Interviewer: The target is a sulfurtransferase TusA family protein: MNKESETIPDKTIDCIGLFCPIPIFNTTEAINTIEIGEVLEVLTDDPASTHDIPRWAKRTGHKFLKFEDLGDNYRFLIERTK

The starting nanobody, numbered sequentially rather than by an antibody scheme, is: EVKLVESGGGLVQPGGSLRLSCAASGSLSSFALVGWYRQTPGKQRDLVADISIAGYTAYGDSVKGRFTISRDNTKNTVYLQMNSLKPEDTAVYYCYGWGALGRDYWGQGTQVTVSS

Predicted starting complex, target first:
């Protein structure tokens, strides 16, 4: 089964209207509120987040499951690994 | 499966310039980040530059102001313009992509040698 295409997030945070670095702060705080193996959904509209969130996930070692450009915002799915 | 192929490496004198190209066999938009790493013998691969789908960039400290990353989505190609080259820039340069599946995609590498 393709985990990324059918993943239902365990928590969603809405960062639409927020600018760098606030979405990273909120994502960092939120990932620690879910259990290891659970999935965080992050919604943003600041284009900087398309660089910042993937780099944050890569740097922290959390699994970057999905990125979608939804036209008027962006959607990220990240699985907590530690 | 997407493949990344580098070109443009070679031998250049200090102070010279080179332009590296990385052609993707699929769509570059498959990657959340694309860019370049470099490696010298006995060391880890270091970030040179990367660029997001929205065009946001980051550079390694030692190349800021001298190197420029860009992308051309119509050609599925990422470029690294390297100016004011120094002997310390001598390395194998790898094109790098990081996709939605959390996987690393690496090119085979192209040698850049900066020497008198």
């Amino acid at each position: 089964m393709n985990k990324e295409s059918e993943t239902i997030p365990d928590k969603t945070i809405d960062c639409i209207g927020l600018f760098c670095p606030i979405p990273i702060f909120n994502t960092t705080e939120a990932i620690n509120t879910i259990e290891i193996g659970e999935v965080l959904e992050v919604l943003t509209d600041d284009p900087a987040s398309t660089h910042d969130i993937p780099r944050w996930a890569k740097r922290t070692g959390h699994k970057f499951l999905k990125f979608e450009d939804l036209g008027d915002n962006y959607r990220f799915l990240i699985e907590r690994t530690k | 499966e997407v493949k990344l192929v580098e070109s443009g490496g070679g031998l250049v004198q200090p102070g010279g310039s080179l332009r590296l190209s990385c052609a993707a066999s699929g769509s570059l938009s498959s990657f959340a980040l694309v860019g370049w790493y470099r490696q010298t013998p006995g060391k880890q691969r270091d970030l040179v530059a990367d660029i997001s789908i929205a065009g946001y960039t980051a550079y390694g400290d030692s190349v800021k102001g001298r190197f420029t990353i860009s992308r051309d989505n119509t050609k599925n190609t990422v470029y690294l313009q390297m100016n004011s080259l120094k002997p310390e820039d001598t390395a194998v340069y790898y094109c790098y992509g990081w996709g939605a599946l959390g996987r690393d995609y690496w090119g085979q590498g192209t040698q850049v040698t900066v020497s008198s």

All structures and binding outcomes here are predicted, not measured.

What does D50H do in the binder's CDR2?

Designer: It ranks worse, with no reliable pose. Binder D50 hydrogen-bonds to target H51 and forms a salt bridge with target R55. Histidine lacks the negative charge that probably suits this helix.

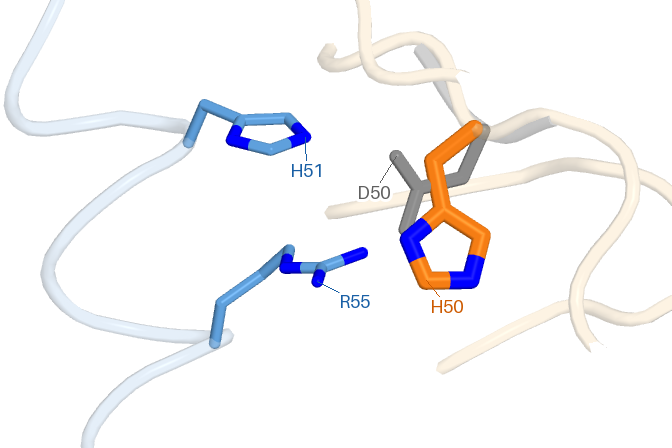
D50H overlaid on the earlier pose, with the old side chain gray, the new one orange and target H51 and R55 blue. Throughout, dashed lines are the polar contacts of just the one model drawn; a bond that most other predictions lack is treated as absent in the text.

Interviewer: And W98I in CDR3?

Designer: It ranks about the same, so the starting design stays. Tryptophan lies against target P54, A57, K58 and F64, while isoleucine reaches only F64. Binder A32 trades target P54 and F64 for F67. New backbone hydrogen bonds, from binder A100 to target F67 and binder G102 to target L65, may offset the lost packing.

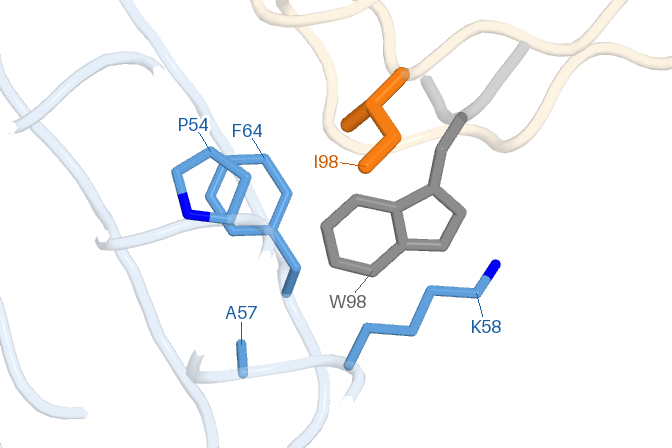
W98I with target P54, A57, K58 and F64.

Interviewer: How about L101A in the same loop?

Designer: It comes out level and is not kept. Leucine only grazes target E4, F64 and L65, and alanine grazes F64, so there seems little to lose in this pose.

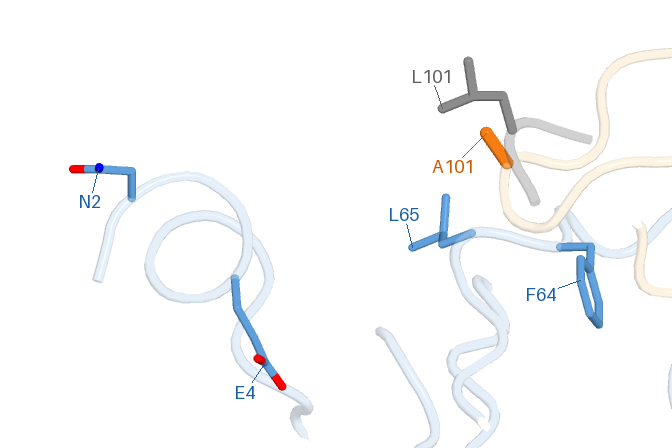
L101A beside target N2, E4, F64 and L65.

Interviewer: What happens with T57M in CDR2?

Designer: It comes out ahead in the prediction and becomes the current lead. Threonine only brushes target H51, and methionine has no consistent target contact. The benefit may be indirect, since binder A54 now meets target Y74 and binder A58 meets target H51.

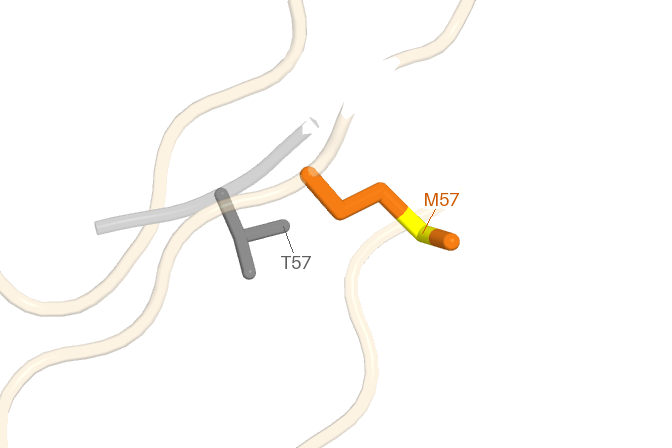
T57M, with no target residue near enough to draw.

Interviewer: And A100T in CDR3?

Designer: This variant ranks far better, so A100T joins T57M in the current lead. Alanine skims target F64 and L65, whereas threonine rests against target F67. Binder I53 also gains packing with target Y74, and binder W98 with target A57. The larger, branched side chain may seat the loop better against the target's strand.

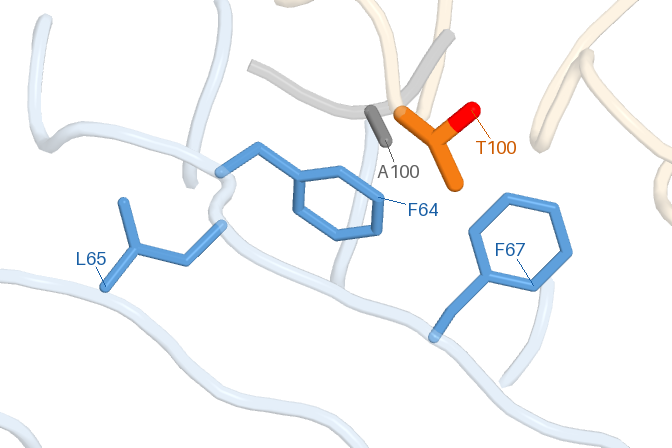
A100T with target F64, L65 and F67.

Interviewer: What about S52A in CDR2?

Designer: It is expected to hurt. Serine sits against target T50 and H51 and hydrogen-bonds to T50, while alanine keeps only the H51 contact. Nearby packing shifts too, with binder L33 losing target H51 and binder I53 losing target Y74. The hydroxyl probably helps position the loop.

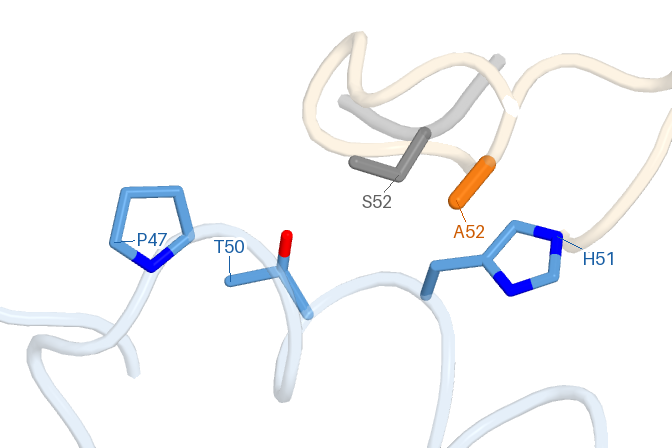
S52A near target P47, T50 and H51.

Interviewer: How does A54V fare, further along that loop?

Designer: It ranks worse. Alanine nestles against target P47, T50 and Y74. Valine keeps T50 but swaps the others for target F67, while binder A32 loses F67 and binder I53 loses target Y74. Even modest extra bulk appears to disturb the fit.

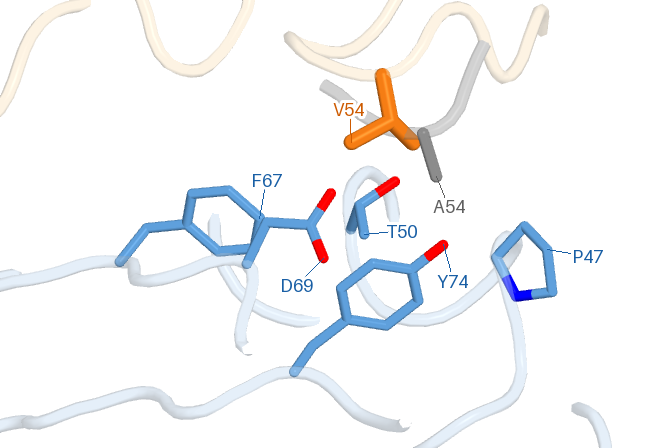
A54V among target P47, T50, F67, D69 and Y74.

Interviewer: And Y56L, also in CDR2?

Designer: It comes out behind. Leucine touches target P47, A48 and H51 just as tyrosine does, but binder I53 and A54 lose target Y74, and binder A58 loses target H51. The broad aromatic ring may support the placement of its neighbours.

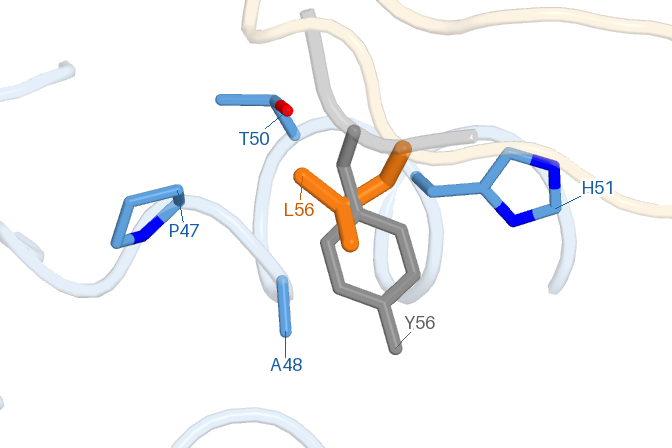
Y56L with target P47, A48, T50 and H51.

Interviewer: What does S52E do?

Designer: It ranks far worse, and the complex has no dependable pose. Serine fits closely against target T50 and H51. Glutamate is longer and charged, and probably cannot occupy that space while preserving the hydrogen bond to T50.

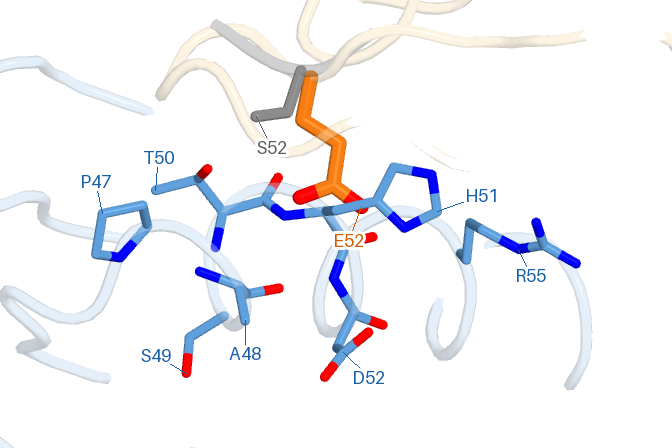
S52E overlaid on the earlier pose, near target residues including T50, H51 and D52.

Interviewer: How about L33V in CDR1?

Designer: It falls far behind in the prediction. Leucine spans target H51, P54 and R55, whereas valine reaches only P54, and binder I53 loses target Y74. Both side chains are hydrophobic, so reach and shape seem to be what matter along this helix.

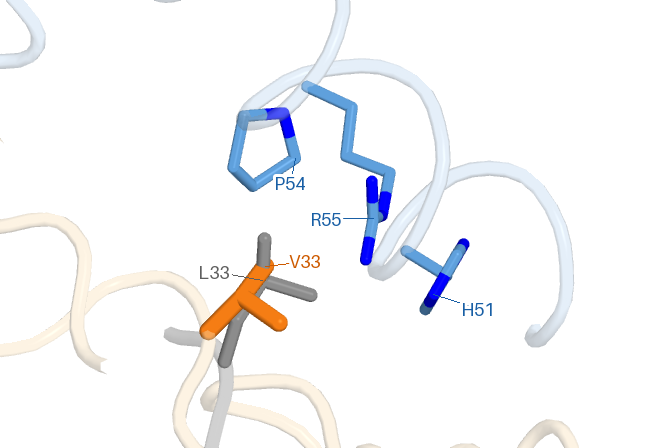
L33V beside target H51, P54 and R55.

Interviewer: And D50L?

Designer: It ranks far worse, with no trustworthy pose. In the current lead, aspartate lies against target H51 and hydrogen-bonds to it. Leucine is similar in size but has no polar side-chain atoms. Taken with D50H, this suggests a preference for the carboxylate.

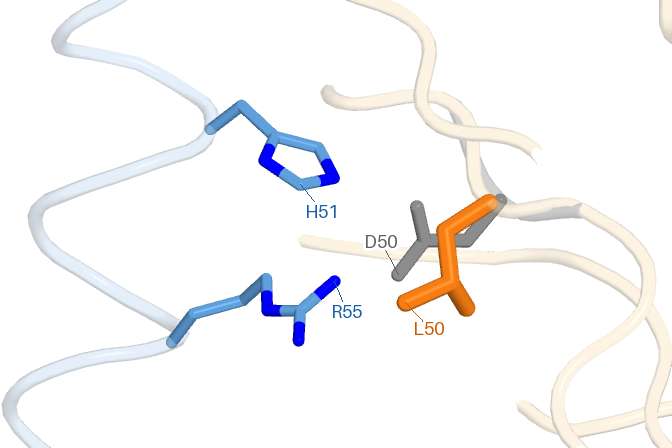
D50L overlaid on the earlier pose, with target H51 and R55.

Interviewer: What happens with T100W?

Designer: It comes out behind. Threonine contacts target F67, and tryptophan keeps that while adding target F64. The contacts do not explain the drop, but they show that touching more of the target need not help.

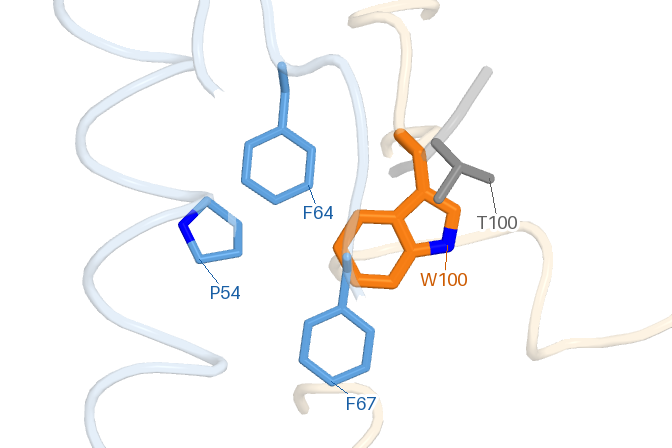
T100W with target P54, F64 and F67.

Interviewer: What about A58G in CDR2?

Designer: It is expected to help, and joins T57M+A100T in the current lead. Alanine rests on target H51, while glycine hardly reaches it, so direct contact does not account for the gain. Glycine might relieve crowding or allow a more suitable backbone shape.

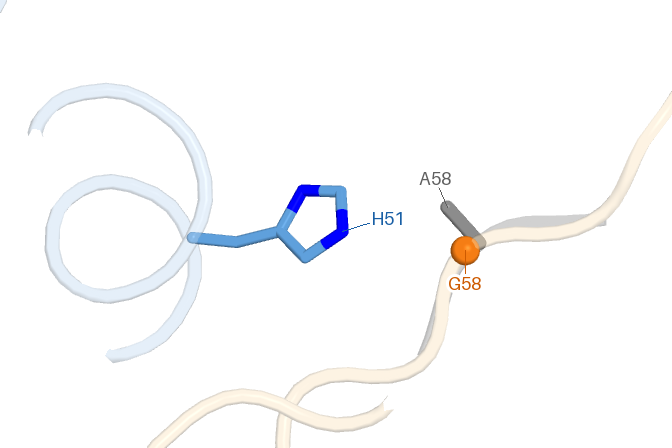
A58G beside target H51.

Interviewer: And A54K?

Designer: This variant ranks far worse. Lysine keeps target T50 and Y74 and forms a salt bridge with target D69, but gives up target P47. Binder I53 loses target T50 and Y74, and binder A32 loses target F67. The charge pairing apparently cannot repay the disrupted packing.

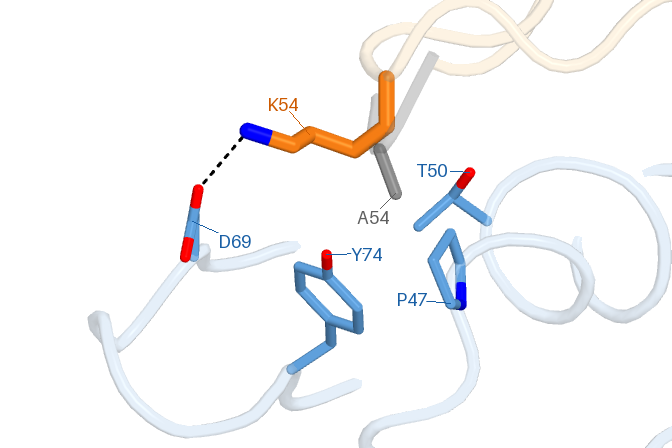
A54K among target P47, T50, D69 and Y74.

Interviewer: How does S29K fare in CDR1?

Designer: The ranking is essentially unchanged, and the current lead stays. Serine and lysine both make only glancing contact with target F67, so this position probably contributes little.

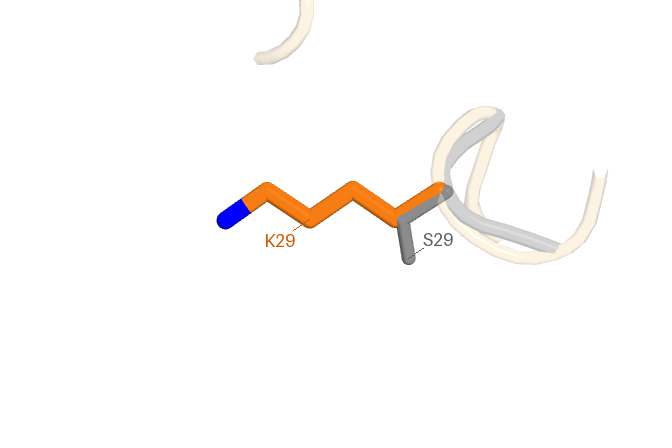
S29K, with no target residue close enough to show.

Interviewer: What does A54F do?

Designer: It comes out far behind, and its pose is uncertain. Alanine's methyl group fits against target P47, T50 and Y74, where a phenyl ring probably lacks room. Valine, lysine and phenylalanine differ chemically but all rank below alanine, which points to size.

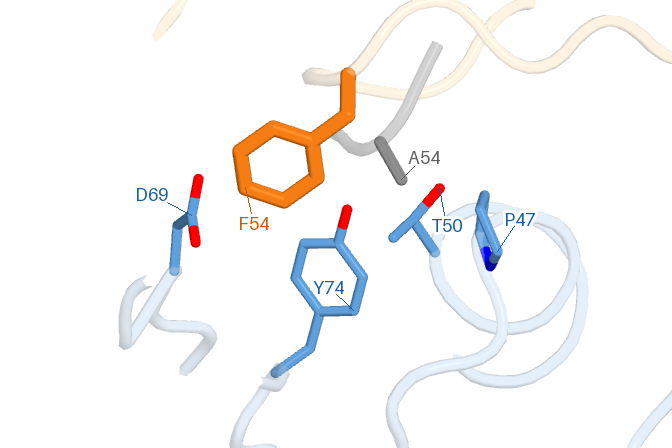
A54F with target P47, T50, D69 and Y74.

Interviewer: And S52T?

Designer: It is expected to hurt greatly, and no reliable pose emerges. Threonine keeps a hydroxyl that could in principle bond to target T50, but its added methyl may crowd target T50 and H51. With the alanine and glutamate variants, this suggests the position needs both a hydroxyl and very little bulk.

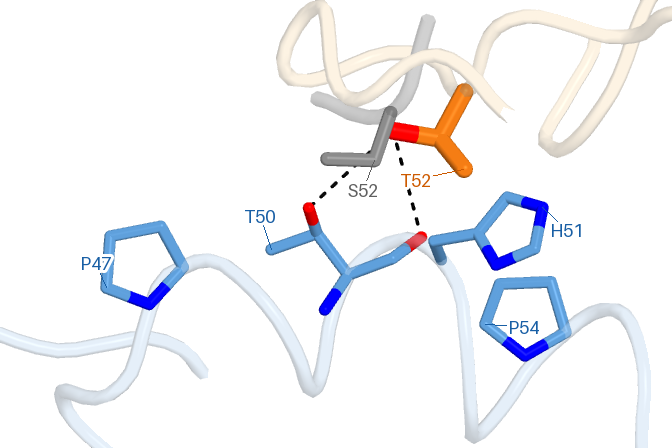
S52T near target P47, T50, H51 and P54.

Interviewer: How about A32I in CDR1?

Designer: It ranks far worse. Isoleucine retains alanine's contacts with target P54, F64 and F67 and adds target T50, while CDR3 gains contacts with target K66 and F67. However, binder I53 and A54 lose target Y74, and binder L101 loses its backbone hydrogen bond to target F64. The bulk may push the neighbouring loops out of place.

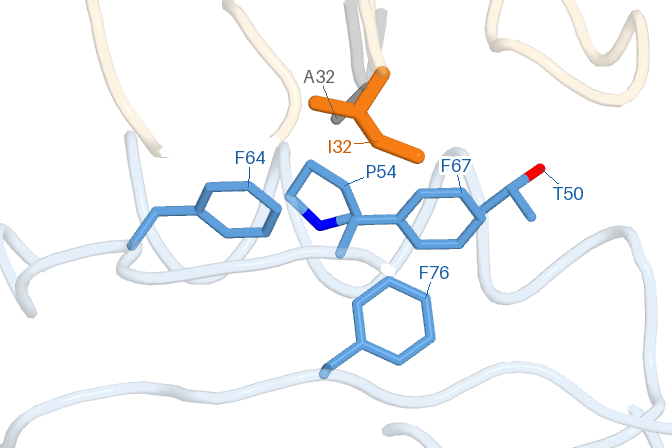
A32I among target T50, P54, F64, F67 and F76.

Interviewer: What happens with L101T?

Designer: It lands far behind in the prediction. In the current lead, leucine lies against target E4 and L65, and its backbone hydrogen-bonds to that of target F64. Threonine only brushes F64 and L65, although binder T100 regains packing with target F67. Leucine was only loosely engaged when L101A came out level, so its importance probably depends on how the loop sits.

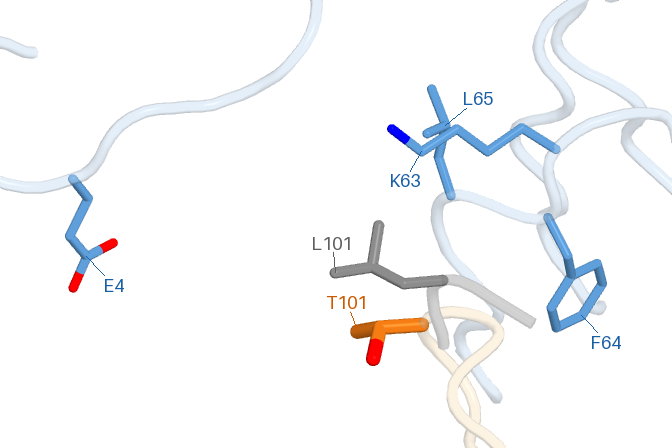
L101T with target E4, K63, F64 and L65.

Interviewer: Which design is best overall?

Designer: T57M+A58G+A100T, which ranks far better than the start and has a confidently predicted interface. Its sequence is: EVKLVESGGGLVQPGGSLRLSCAASGSLSSFALVGWYRQTPGKQRDLVADISIAGYMGYGDSVKGRFTISRDNTKNTVYLQMNSLKPEDTAVYYCYGWGTLGRDYWGQGTQVTVSS

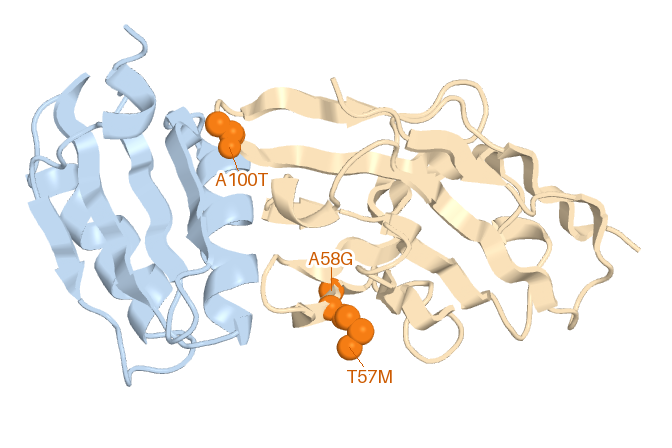
The whole final complex, with the target pale blue, the binder pale orange and side chains that differ from the start as orange spheres.

Interviewer: What does this target want from a binder?

Designer: The predictions favor a close fit across its helical face and the adjoining strands. In CDR2, they favor aspartate at binder position 50 for target H51 and R55, and serine at 52 for the hydrogen bond to target T50. Binder I53 and a small A54 pack around target T50 and Y74, while aromatic binder Y56 covers target P47, A48 and H51.

In CDR1, they favor a small alanine at 32 against target P54, F64 and F67, and leucine's reach at 33. In CDR3, binder L101 supplies hydrophobic packing and a backbone bond to the target strand. Binder Y96 hydrogen-bonds to target K58, though no variant probes it, and binder W98 packs broadly, though isoleucine ranks similarly in the starting design.

Around that core, the predictions favor methionine at binder position 57, glycine at 58 and threonine at 100. None is a main contact in the final complex, so they may act through loop placement. They argue against adding bulk at binder positions 32, 52, 54 or 100, shortening the leucines at 33 or 101 in the final design, or removing the carboxylate at 50, the hydroxyl at 52 or the ring at 56.